# Supplementary Note: Paired substitutions in a 91-residue minibinder against a heavy-metal-associated domain protein

The target is the heavy-metal-associated domain-containing protein from a Saprospiraceae bacterium.

Target sequence: MDFVVENIKCHGCVNSIKTGLFKIEGVEQVSIDLDSQTIHVDGNADPELIKKSLSGMGYPLLGDNNIIHKAKSYVSCAIGRLDTEAV

Starting binder, the first parent: GSYYYEYEYLVIVLPLDDPNATTRIKGRFKTFDEAMDYAEEYLRERNAIYNPTYQAGPDYVVRIPFTREENGKRRRYAIEIIRRERKVEIQ

In silico complex, binder last:
């Protein structure tokens, strides 16, 4: 299953997305292509749960995006960077 | 039928320097202790360099950053243990 989203900007965001998706039953494998902004998910997870999780993390599907989701995406990326950087 | 939920503990390895890499489940366990034992053995077998400070977060029970040498180059990773609910049907 492929999910095209907006605003994946950093390596920390990529790994936060993967971690969040592995919480969903049936997710077996995740890869993210930053150039195409595409998330590839293998397994038998419900695609609607995947879409909901991505939107909740601030990465709505292309065409489903609105101003509220874009604001969440910037916040989520900043939080993800704090999770991956040593201070 | 009916169903009930069990927890499972997943071990994944995240490549911090390769955002395009595929991440898959390395192990599935019924208990945290089994998952933690697996993660520590994984680190030992690969001569990983890591601080023993384990991180916790909203989406993982434990996160362990580490590095490995690959082709003369050090690469950064993290192991995560993720608790997930699994639906078990009663037939």
């Amino acid at each position: 299953m492929d999910f095209v989203v907006e605003n994946i900007k950093c390596h920390g965001c990529v790994n936060s997305i993967k971690t969040g998706l592995f919480k969903i039953e049936g997710v077996e494998q995740v890869s993210i292509d930053l150039d195409s902004q595409t998330i590839h998910v293998d397994g038998n997870a419900d695609p609607e749960l995947i879409k909901k999780s991505l939107s909740g993390m601030g990465y709505p599907l292309l065409g489903d995006n609105n101003i509220i989701h874009k604001a969440k995406s910037y916040v989520s990326c900043a939080i993800g960077r704090l999770d991956t950087e040593a201070v | 039928g009916s169903y009930y939920y069990e927890y499972e503990y997943l071990v994944i390895v995240l490549p911090l320097d390769d955002p395009n890499a595929t991440t898959r489940i390395k192990g599935r366990f019924k208990t945290f202790d089994e998952a933690m034992d697996y993660a520590e053995e994984y680190l030992r077998e690969r001569n990983a360099i890591y601080n023993p400070t384990y991180q916790a977060g909203p989406d993982y029970v434990v996160r362990i950053p580490f590095t490995r040498e690959e082709n003369g180059k050090r690469r950064r990773y993290a192991i995560e243990i993720i608790r997930r609910e699994r639906k078990v049907e009663i037939q």

Structures and binding outcomes alike are computed from predicted complexes, not measured.

## R24→P + R28→A

This variant is predicted to weaken binding severely, and the parent stays. In the parent, the binder's loop residue R24 hydrogen-bonds to the target's Q29 and lies against it, while R28, on strand 2, forms a salt bridge with the target's E28. Proline and alanine carry no charge and cannot replace either interaction, which may be why the model finds no reliable placement for the variant. The two changes cannot be separated.

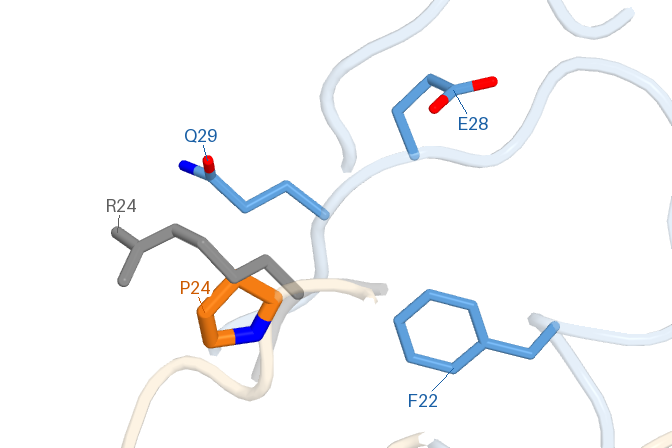
The binder's R24→P change laid onto the parent's pose, with the old side chain gray, the new one orange, and the target's F22, E28 and Q29 blue. The close-ups each come from a single predicted structure, whose polar contacts are dashed; some don't hold up in repeat predictions, and the text doesn't count them.

## P58→K + V61→Q

Predicted affinity decreases sharply, so the parent is kept. Binder P58 sits in a loop and only grazes the target's K23; V61, on strand 4, has no steady contact with the target. The variant yields no trustworthy pose. Lysine would bring a positive charge near K23, itself positive, but with so little contact at either position beforehand, the interface does not really explain so large a loss.

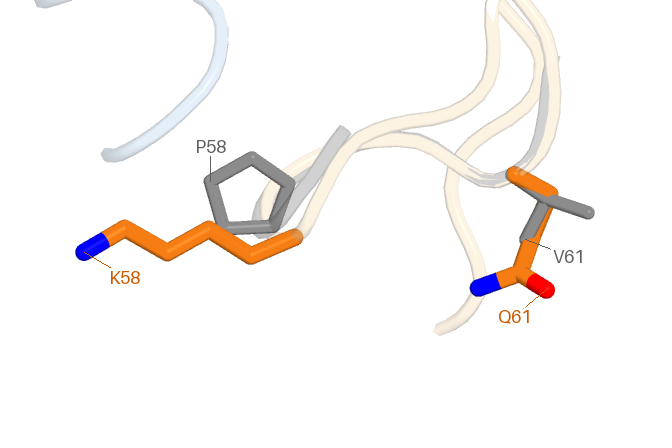
The binder's P58→K and V61→Q changes laid onto the parent's pose, where no target residue is close enough to be drawn.

## T23→E + E80→Q

The pair is computed to be strongly unfavorable and is not carried forward. Binder T23, in a loop, hydrogen-bonds to the target's K18, rests against K18 and F22, and pairs backbone to backbone with V30. E80, on strand 5, hydrogen-bonds to the target's T19 and sits against it. Glutamate at 23 could in principle attract K18, yet no dependable complex emerges. One possible reason is that a larger, charged side chain suits the space beside F22 poorly; the loss of charge at 80 may also matter.

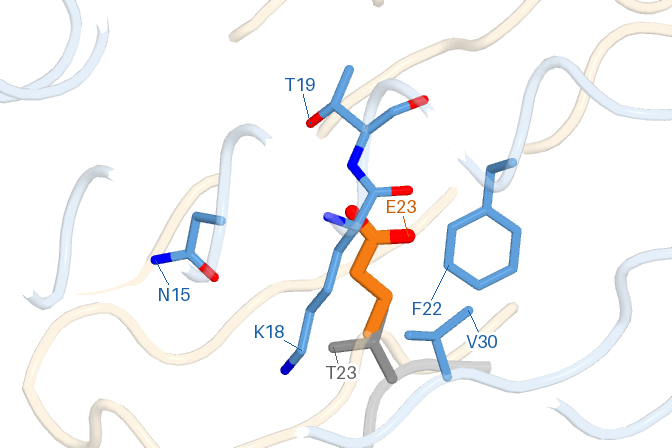
The binder's T23→E change laid onto the parent's pose, with the target's N15, K18, T19, F22 and V30.

## R28→A + D59→N

This variant is predicted to weaken binding by a wide margin, leaving the parent in place. R28 again gives up its salt bridge with the target's E28. D59, in a binder loop, packs against the target's K23 and forms a salt bridge with it; asparagine is similar in size but uncharged. Two opposite-charge pairings are thus removed at once, a plausible reason that the model cannot place the variant with confidence.

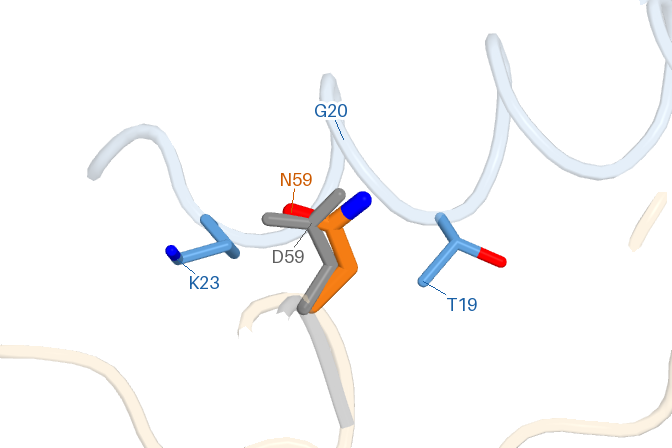
The binder's D59→N change laid onto the parent's pose, with the target's T19, G20 and K23.

## Y7→E + P15→S

The pair is computed to be favorable, and both changes are carried into the new parent. Y7, on strand 1, has no steady contact with the target, and neither does its glutamate replacement. P15, on the same strand, only brushes the target's N15, whereas S15 makes a backbone hydrogen bond to it. Serine frees the backbone from proline's ring, so the gain plausibly comes from here, though Y7→E was not tested alone.

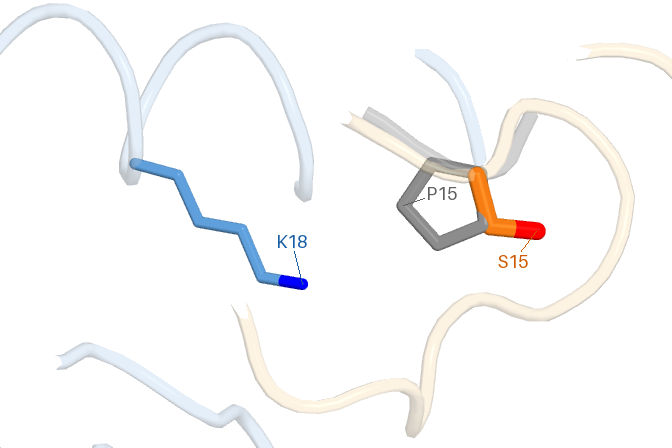
The binder's P15→S change, with the target's K18.

## R28→K + E80→Y

Predicted affinity drops steeply, and the parent is retained. Lysine keeps the positive charge that R28 presents to the target's E28, while tyrosine removes the negative charge of E80, which hydrogen-bonds to T19, and puts a bulky aromatic ring there. No reliable pose results. The bulk at 80 may be the greater disturbance, but the pairing leaves open whether lysine is an adequate stand-in for arginine.

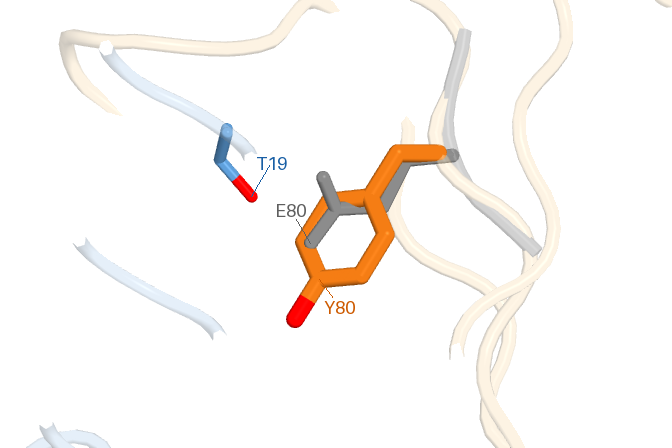
The binder's E80→Y change laid onto the parent's pose, with the target's T19.

## T23→V + R28→E

The combination is predicted to weaken binding greatly; the parent is unchanged. Valine is close to threonine in size but has no hydroxyl, so it cannot keep the side-chain hydrogen bond to the target's K18. At 28, glutamate would face the target's E28, setting like charges against each other where a salt bridge stood. Either effect could contribute to the absence of a confident complex.

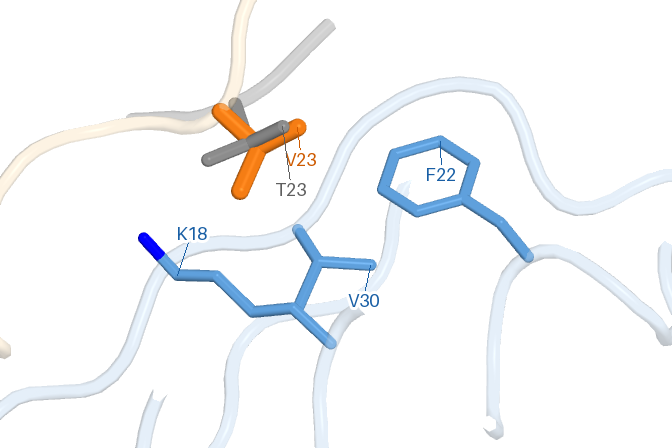
The binder's T23→V change laid onto the parent's pose, with the target's K18, F22 and V30.

## I25→F + R86→P

This variant is computed to be highly unfavorable, and neither change is kept. Binder I25, in a loop, packs against the target's F22 and E28 and pairs with E28 through the backbone. R86, on strand 5, lies along the target's E25. Phenylalanine is larger than isoleucine, and proline both removes a positive charge and fits poorly within a strand. The model gives no dependable pose, so the damage cannot be assigned to one position.

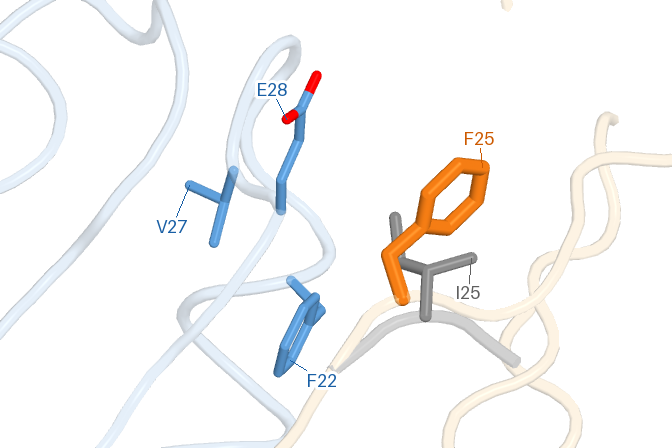
The binder's I25→F change, with the target's F22, V27 and E28.

## L10→Q + N20→F

Predicted affinity decreases, and the parent stands. Q10, on strand 1, grazes the target's F22 just as L10 did. N20, in a loop, lightly touches S31, I32, D33 and L34 of the target; F20 instead packs on H11, V14 and L34. Binder P19 gains a backbone hydrogen bond to K18 but moves off L34, while R84 loses its salt bridge with E28 and R86 leaves E25. The new aromatic contact apparently does not repay those lost charged contacts.

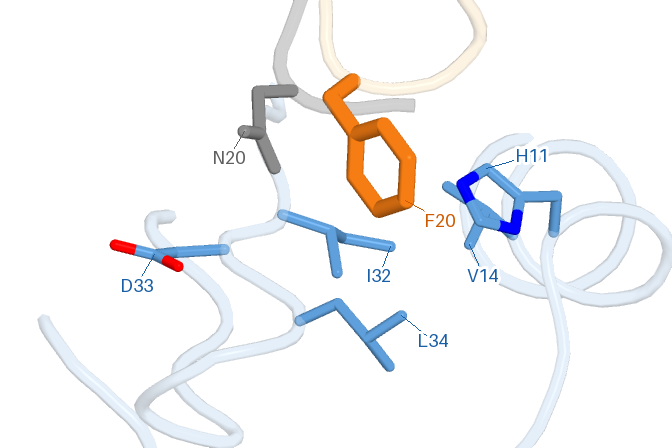
The binder's N20→F change, with the target's H11, V14, I32, D33 and L34.

## S15→G + R63→A

The pair is predicted to weaken binding sharply, so S15 and R63 remain. G15 no longer makes the backbone hydrogen bond to the target's N15. R63, on strand 4, has no steady contact in the parent, nor does A63. The whole pose shifts: I25 loses its backbone pairing with the target's E28, and R86 drops its packing on E25. Glycine's flexibility may loosen strand 1, though removing the charge at 63 could also play a part.

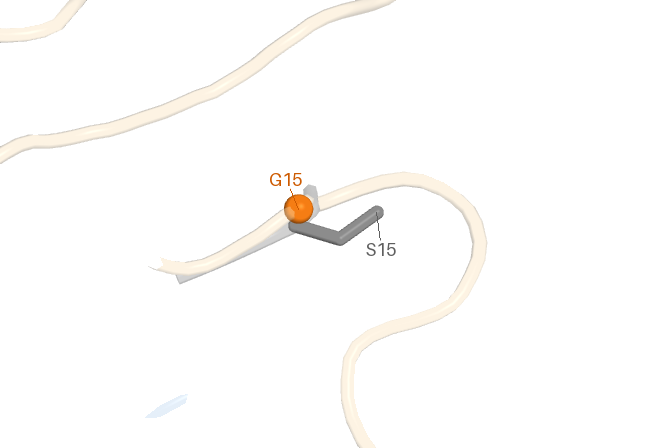
The binder's S15→G change, with the old binder laid onto the new pose and no target residue close enough to be drawn.

## R76→K + R84→L

This variant is computed to be strongly unfavorable and is set aside. R76, on strand 5, has no steady contact with the target, and lysine preserves its charge. R84, on the same strand, does far more: its side chain hydrogen-bonds to the backbone of F22, I24 and V27, packs on K23 and E25, and forms a salt bridge with E28. Leucine can supply neither the hydrogen bonds nor the charge, the likeliest reason that no reliable complex is found.

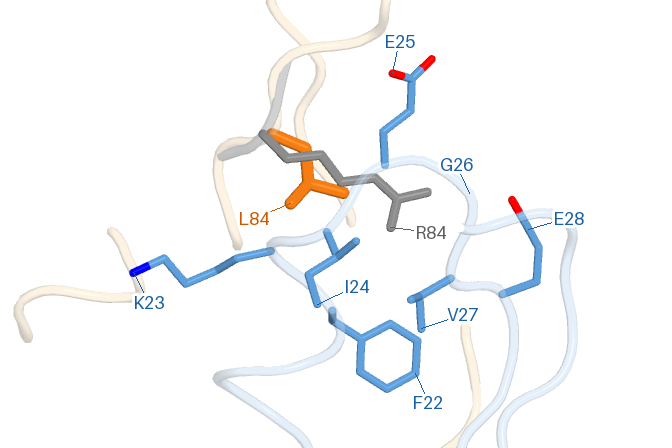
The binder's R84→L change laid onto the parent's pose, with the target's F22, K23, I24, E25, G26, V27 and E28.

## T23→L + P65→K

Predicted affinity falls steeply, and the parent is kept. L23 still packs on the target's K18 and F22 and still pairs with V30 through the backbone, but the side-chain hydrogen bond to K18 is gone. K65, on strand 4, reaches new ground, hydrogen-bonding to the backbone of D83 and packing on D83, A86 and V87. R76 also reaches V87, and P19 gains a backbone hydrogen bond to K18. Against this, I12 leaves F22, L14 leaves K18, and I25 loses its backbone bond to E28. The new contacts at the target's C-terminal end seem not to offset the losses in the established interface.

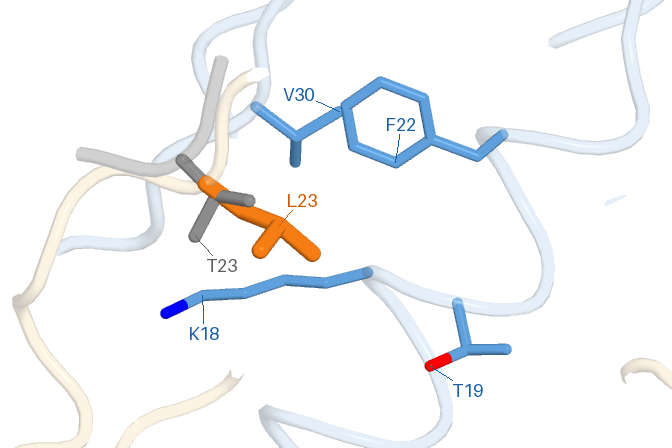
The binder's T23→L change, with the target's K18, T19, F22 and V30.

## D59→S + I82→F

The pair is predicted to weaken binding, though less drastically than many others, and is not adopted. S59 has no charge to pair with the target's K23 and only skims K23 and T19. On strand 5, I82 packs on T19, F22 and K23; F82 keeps F22 and K23 but loses T19. The missing salt bridge is a reasonable explanation, with the larger side chain at 82 a possible contributor.

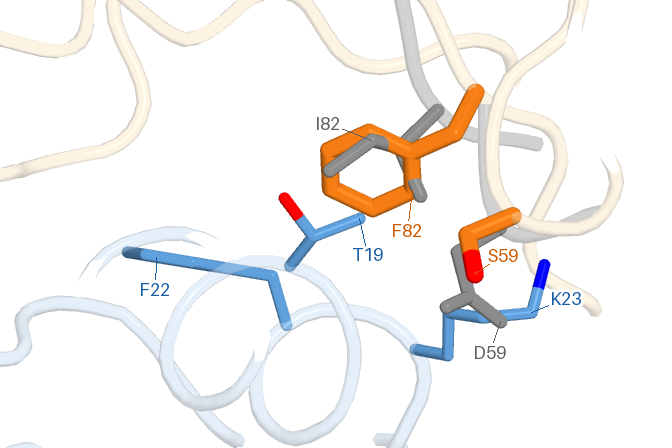
The binder's D59→S and I82→F changes, with the target's T19, F22 and K23.

## L16→K + T53→Y

The variant is computed to be favorable, and both changes join the parent. L16, in a loop, barely meets the target's N15; K16 is equally light on N15 and also grazes V87. T53, in another loop, has no steady contact before or after becoming tyrosine. D59 even gives up its packing on T19, while keeping K23. These contacts do not account for the improvement, and which change matters remains unknown.

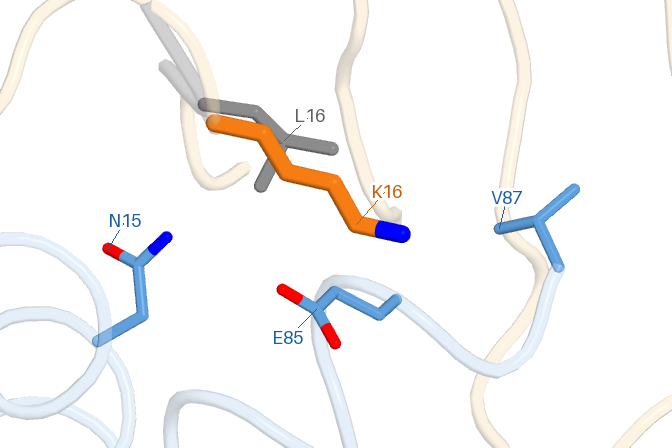
The binder's L16→K change, with the target's N15, E85 and V87.

## P58→K + I79→L

This pair is computed to be essentially neutral, so the parent is left as it is. P58 now makes a backbone hydrogen bond to the target's K23, which K58 loses, keeping only a passing touch. I79, on strand 5, has no steady contact with the target, and leucine is a close match in size and polarity. The lost backbone bond evidently costs little in this setting.

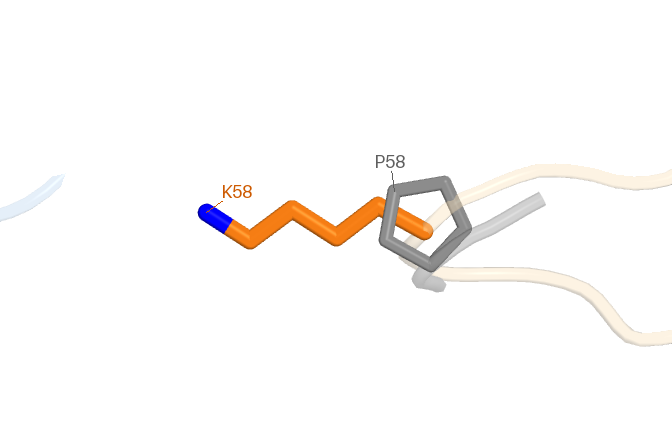
The binder's P58→K change, with no target residue close enough to be drawn.

## P58→K + V61→Q

On the current parent, this pair is predicted to weaken binding drastically, and it is rejected. It gave a similar result on the starting design, again without a confident pose. Since P58→K was neutral beside I79→L, suspicion falls on V61→Q. V61 does not steadily touch the target, so a polar side chain there may instead disturb the binder itself, though V61→Q was never tested alone.

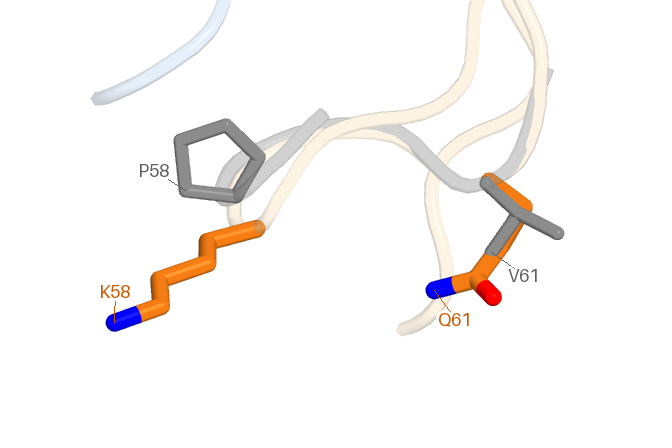
The binder's P58→K and V61→Q changes laid onto the parent's pose, with no target residue close enough to be drawn.

## Q55→E + E80→I

Predicted affinity decreases severely, and the parent remains. Q55, on strand 3, has no steady contact with the target. E80 hydrogen-bonds to the target's T19 and packs on it; isoleucine can fill space but cannot form that side-chain hydrogen bond. This is a likely source of trouble, although the model offers no reliable pose and Q55→E is not isolated.

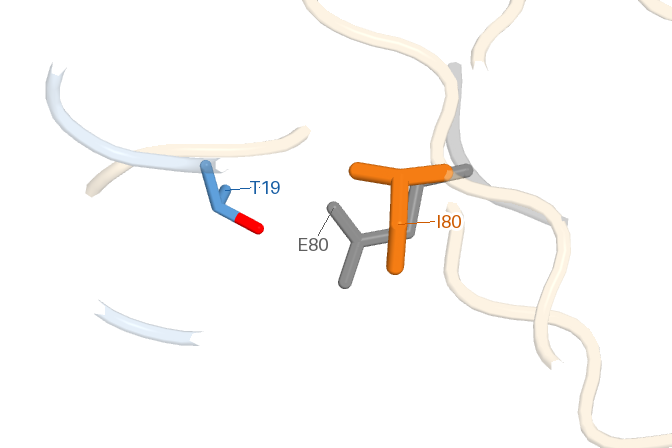
The binder's E80→I change laid onto the parent's pose, with the target's T19.

## L14→Y + N20→G

The variant is computed to be unfavorable, and the parent is retained. On strand 1, L14 packs on the target's N15 and K18; Y14 keeps N15 but loses K18. G20 gains a backbone-to-backbone hydrogen bond with I32, and P19 gains a backbone bond to K18. Meanwhile S15 loses its backbone bond to N15, P19 leaves L34, and T22 leaves S31. Tyrosine's greater bulk may unsettle strand 1, at a cost the new backbone bonds do not cover.

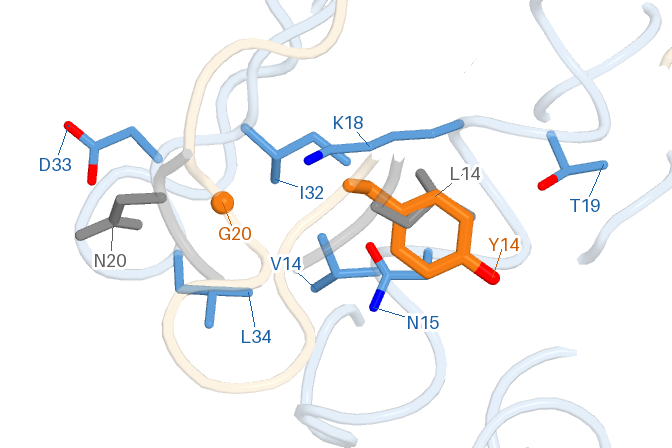
The binder's L14→Y and N20→G changes, with the target's V14, N15, K18, T19, I32, D33 and L34.

## T23→Q + R84→Y

The pair is predicted to weaken binding very strongly, and neither change is kept. Glutamine is polar like threonine but larger, beside the target's K18 and F22. Tyrosine cannot replace the positive charge that R84 sets against E28, nor is it likely to reproduce the hydrogen bonds to the backbone of F22, I24 and V27. No dependable placement is found, and losing arginine is a sufficient, if unproven, explanation.

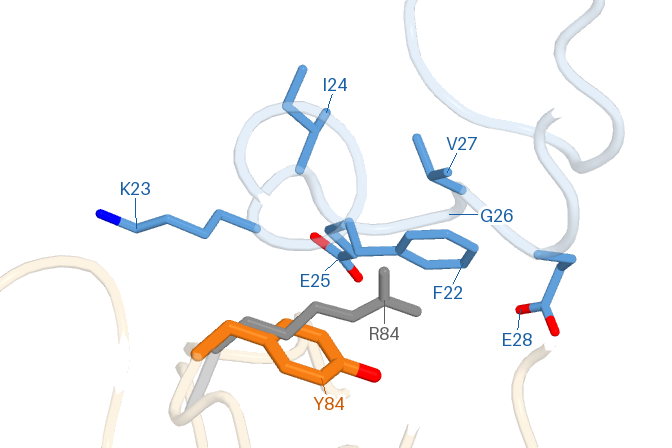
The binder's R84→Y change laid onto the parent's pose, with the target's F22, K23, I24, E25, G26, V27 and E28.

## Final design

The best design overall is the parent carrying Y7→E, P15→S, L16→K and T53→Y, with a predicted affinity above that of the starting binder.

Final binder: GSYYYEEEYLVIVLSKDDPNATTRIKGRFKTFDEAMDYAEEYLRERNAIYNPYYQAGPDYVVRIPFTREENGKRRRYAIEIIRRERKVEIQ

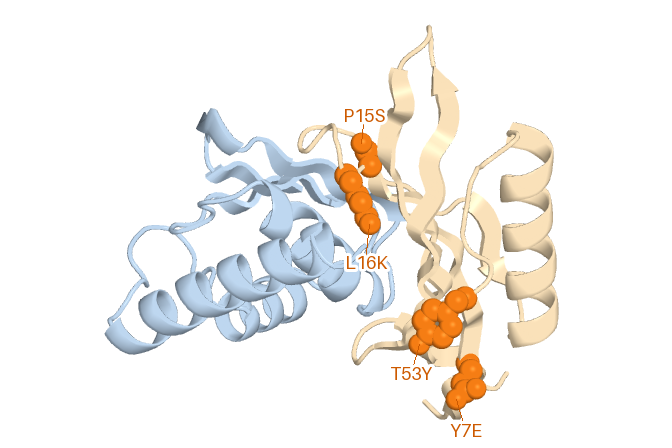
The whole final complex, with the target pale blue, the binder pale orange, and the side chains that differ from the start shown as orange spheres.

## What this target wants from a binder

The predictions favor a binder that answers the target's charges and leaves its nonpolar F22 covered. Position 84 carries the most: arginine there meets the target's E28 and the backbone of F22, I24 and V27, and both variants with leucine or tyrosine in its place fare badly. Arginine at 28 also pairs with E28. Alanine, lysine and glutamate there all accompany large predicted losses, but always beside another change, so lysine is not fairly judged.

For the target's K23, the predictions favor an acid at binder position 59; asparagine and serine both appear in weakened variants. Near T19, glutamate at 80 is the safest choice, since glutamine, tyrosine and isoleucine all come with severe losses. At 23, small, polar threonine suits K18 and F22 better than any variant tried, whether charged, nonpolar or simply larger, though each of those changes also had a partner.

I12, I25 and I82 supply nonpolar cover for F22, and L14 lies against N15 and K18. Larger aromatic replacements at 14, 25 and 82 coincide with weaker predictions. At 15, serine with its backbone bond to N15 is preferable to glycine and probably to proline.

The predictions advise against removing charges that face E28 or K23, and against trading established contacts for new ones elsewhere. They also counsel care away from the interface: V61→Q is suspect despite touching nothing, while the benefit that arrives with L16→K and T53→Y has no clear explanation in the contacts.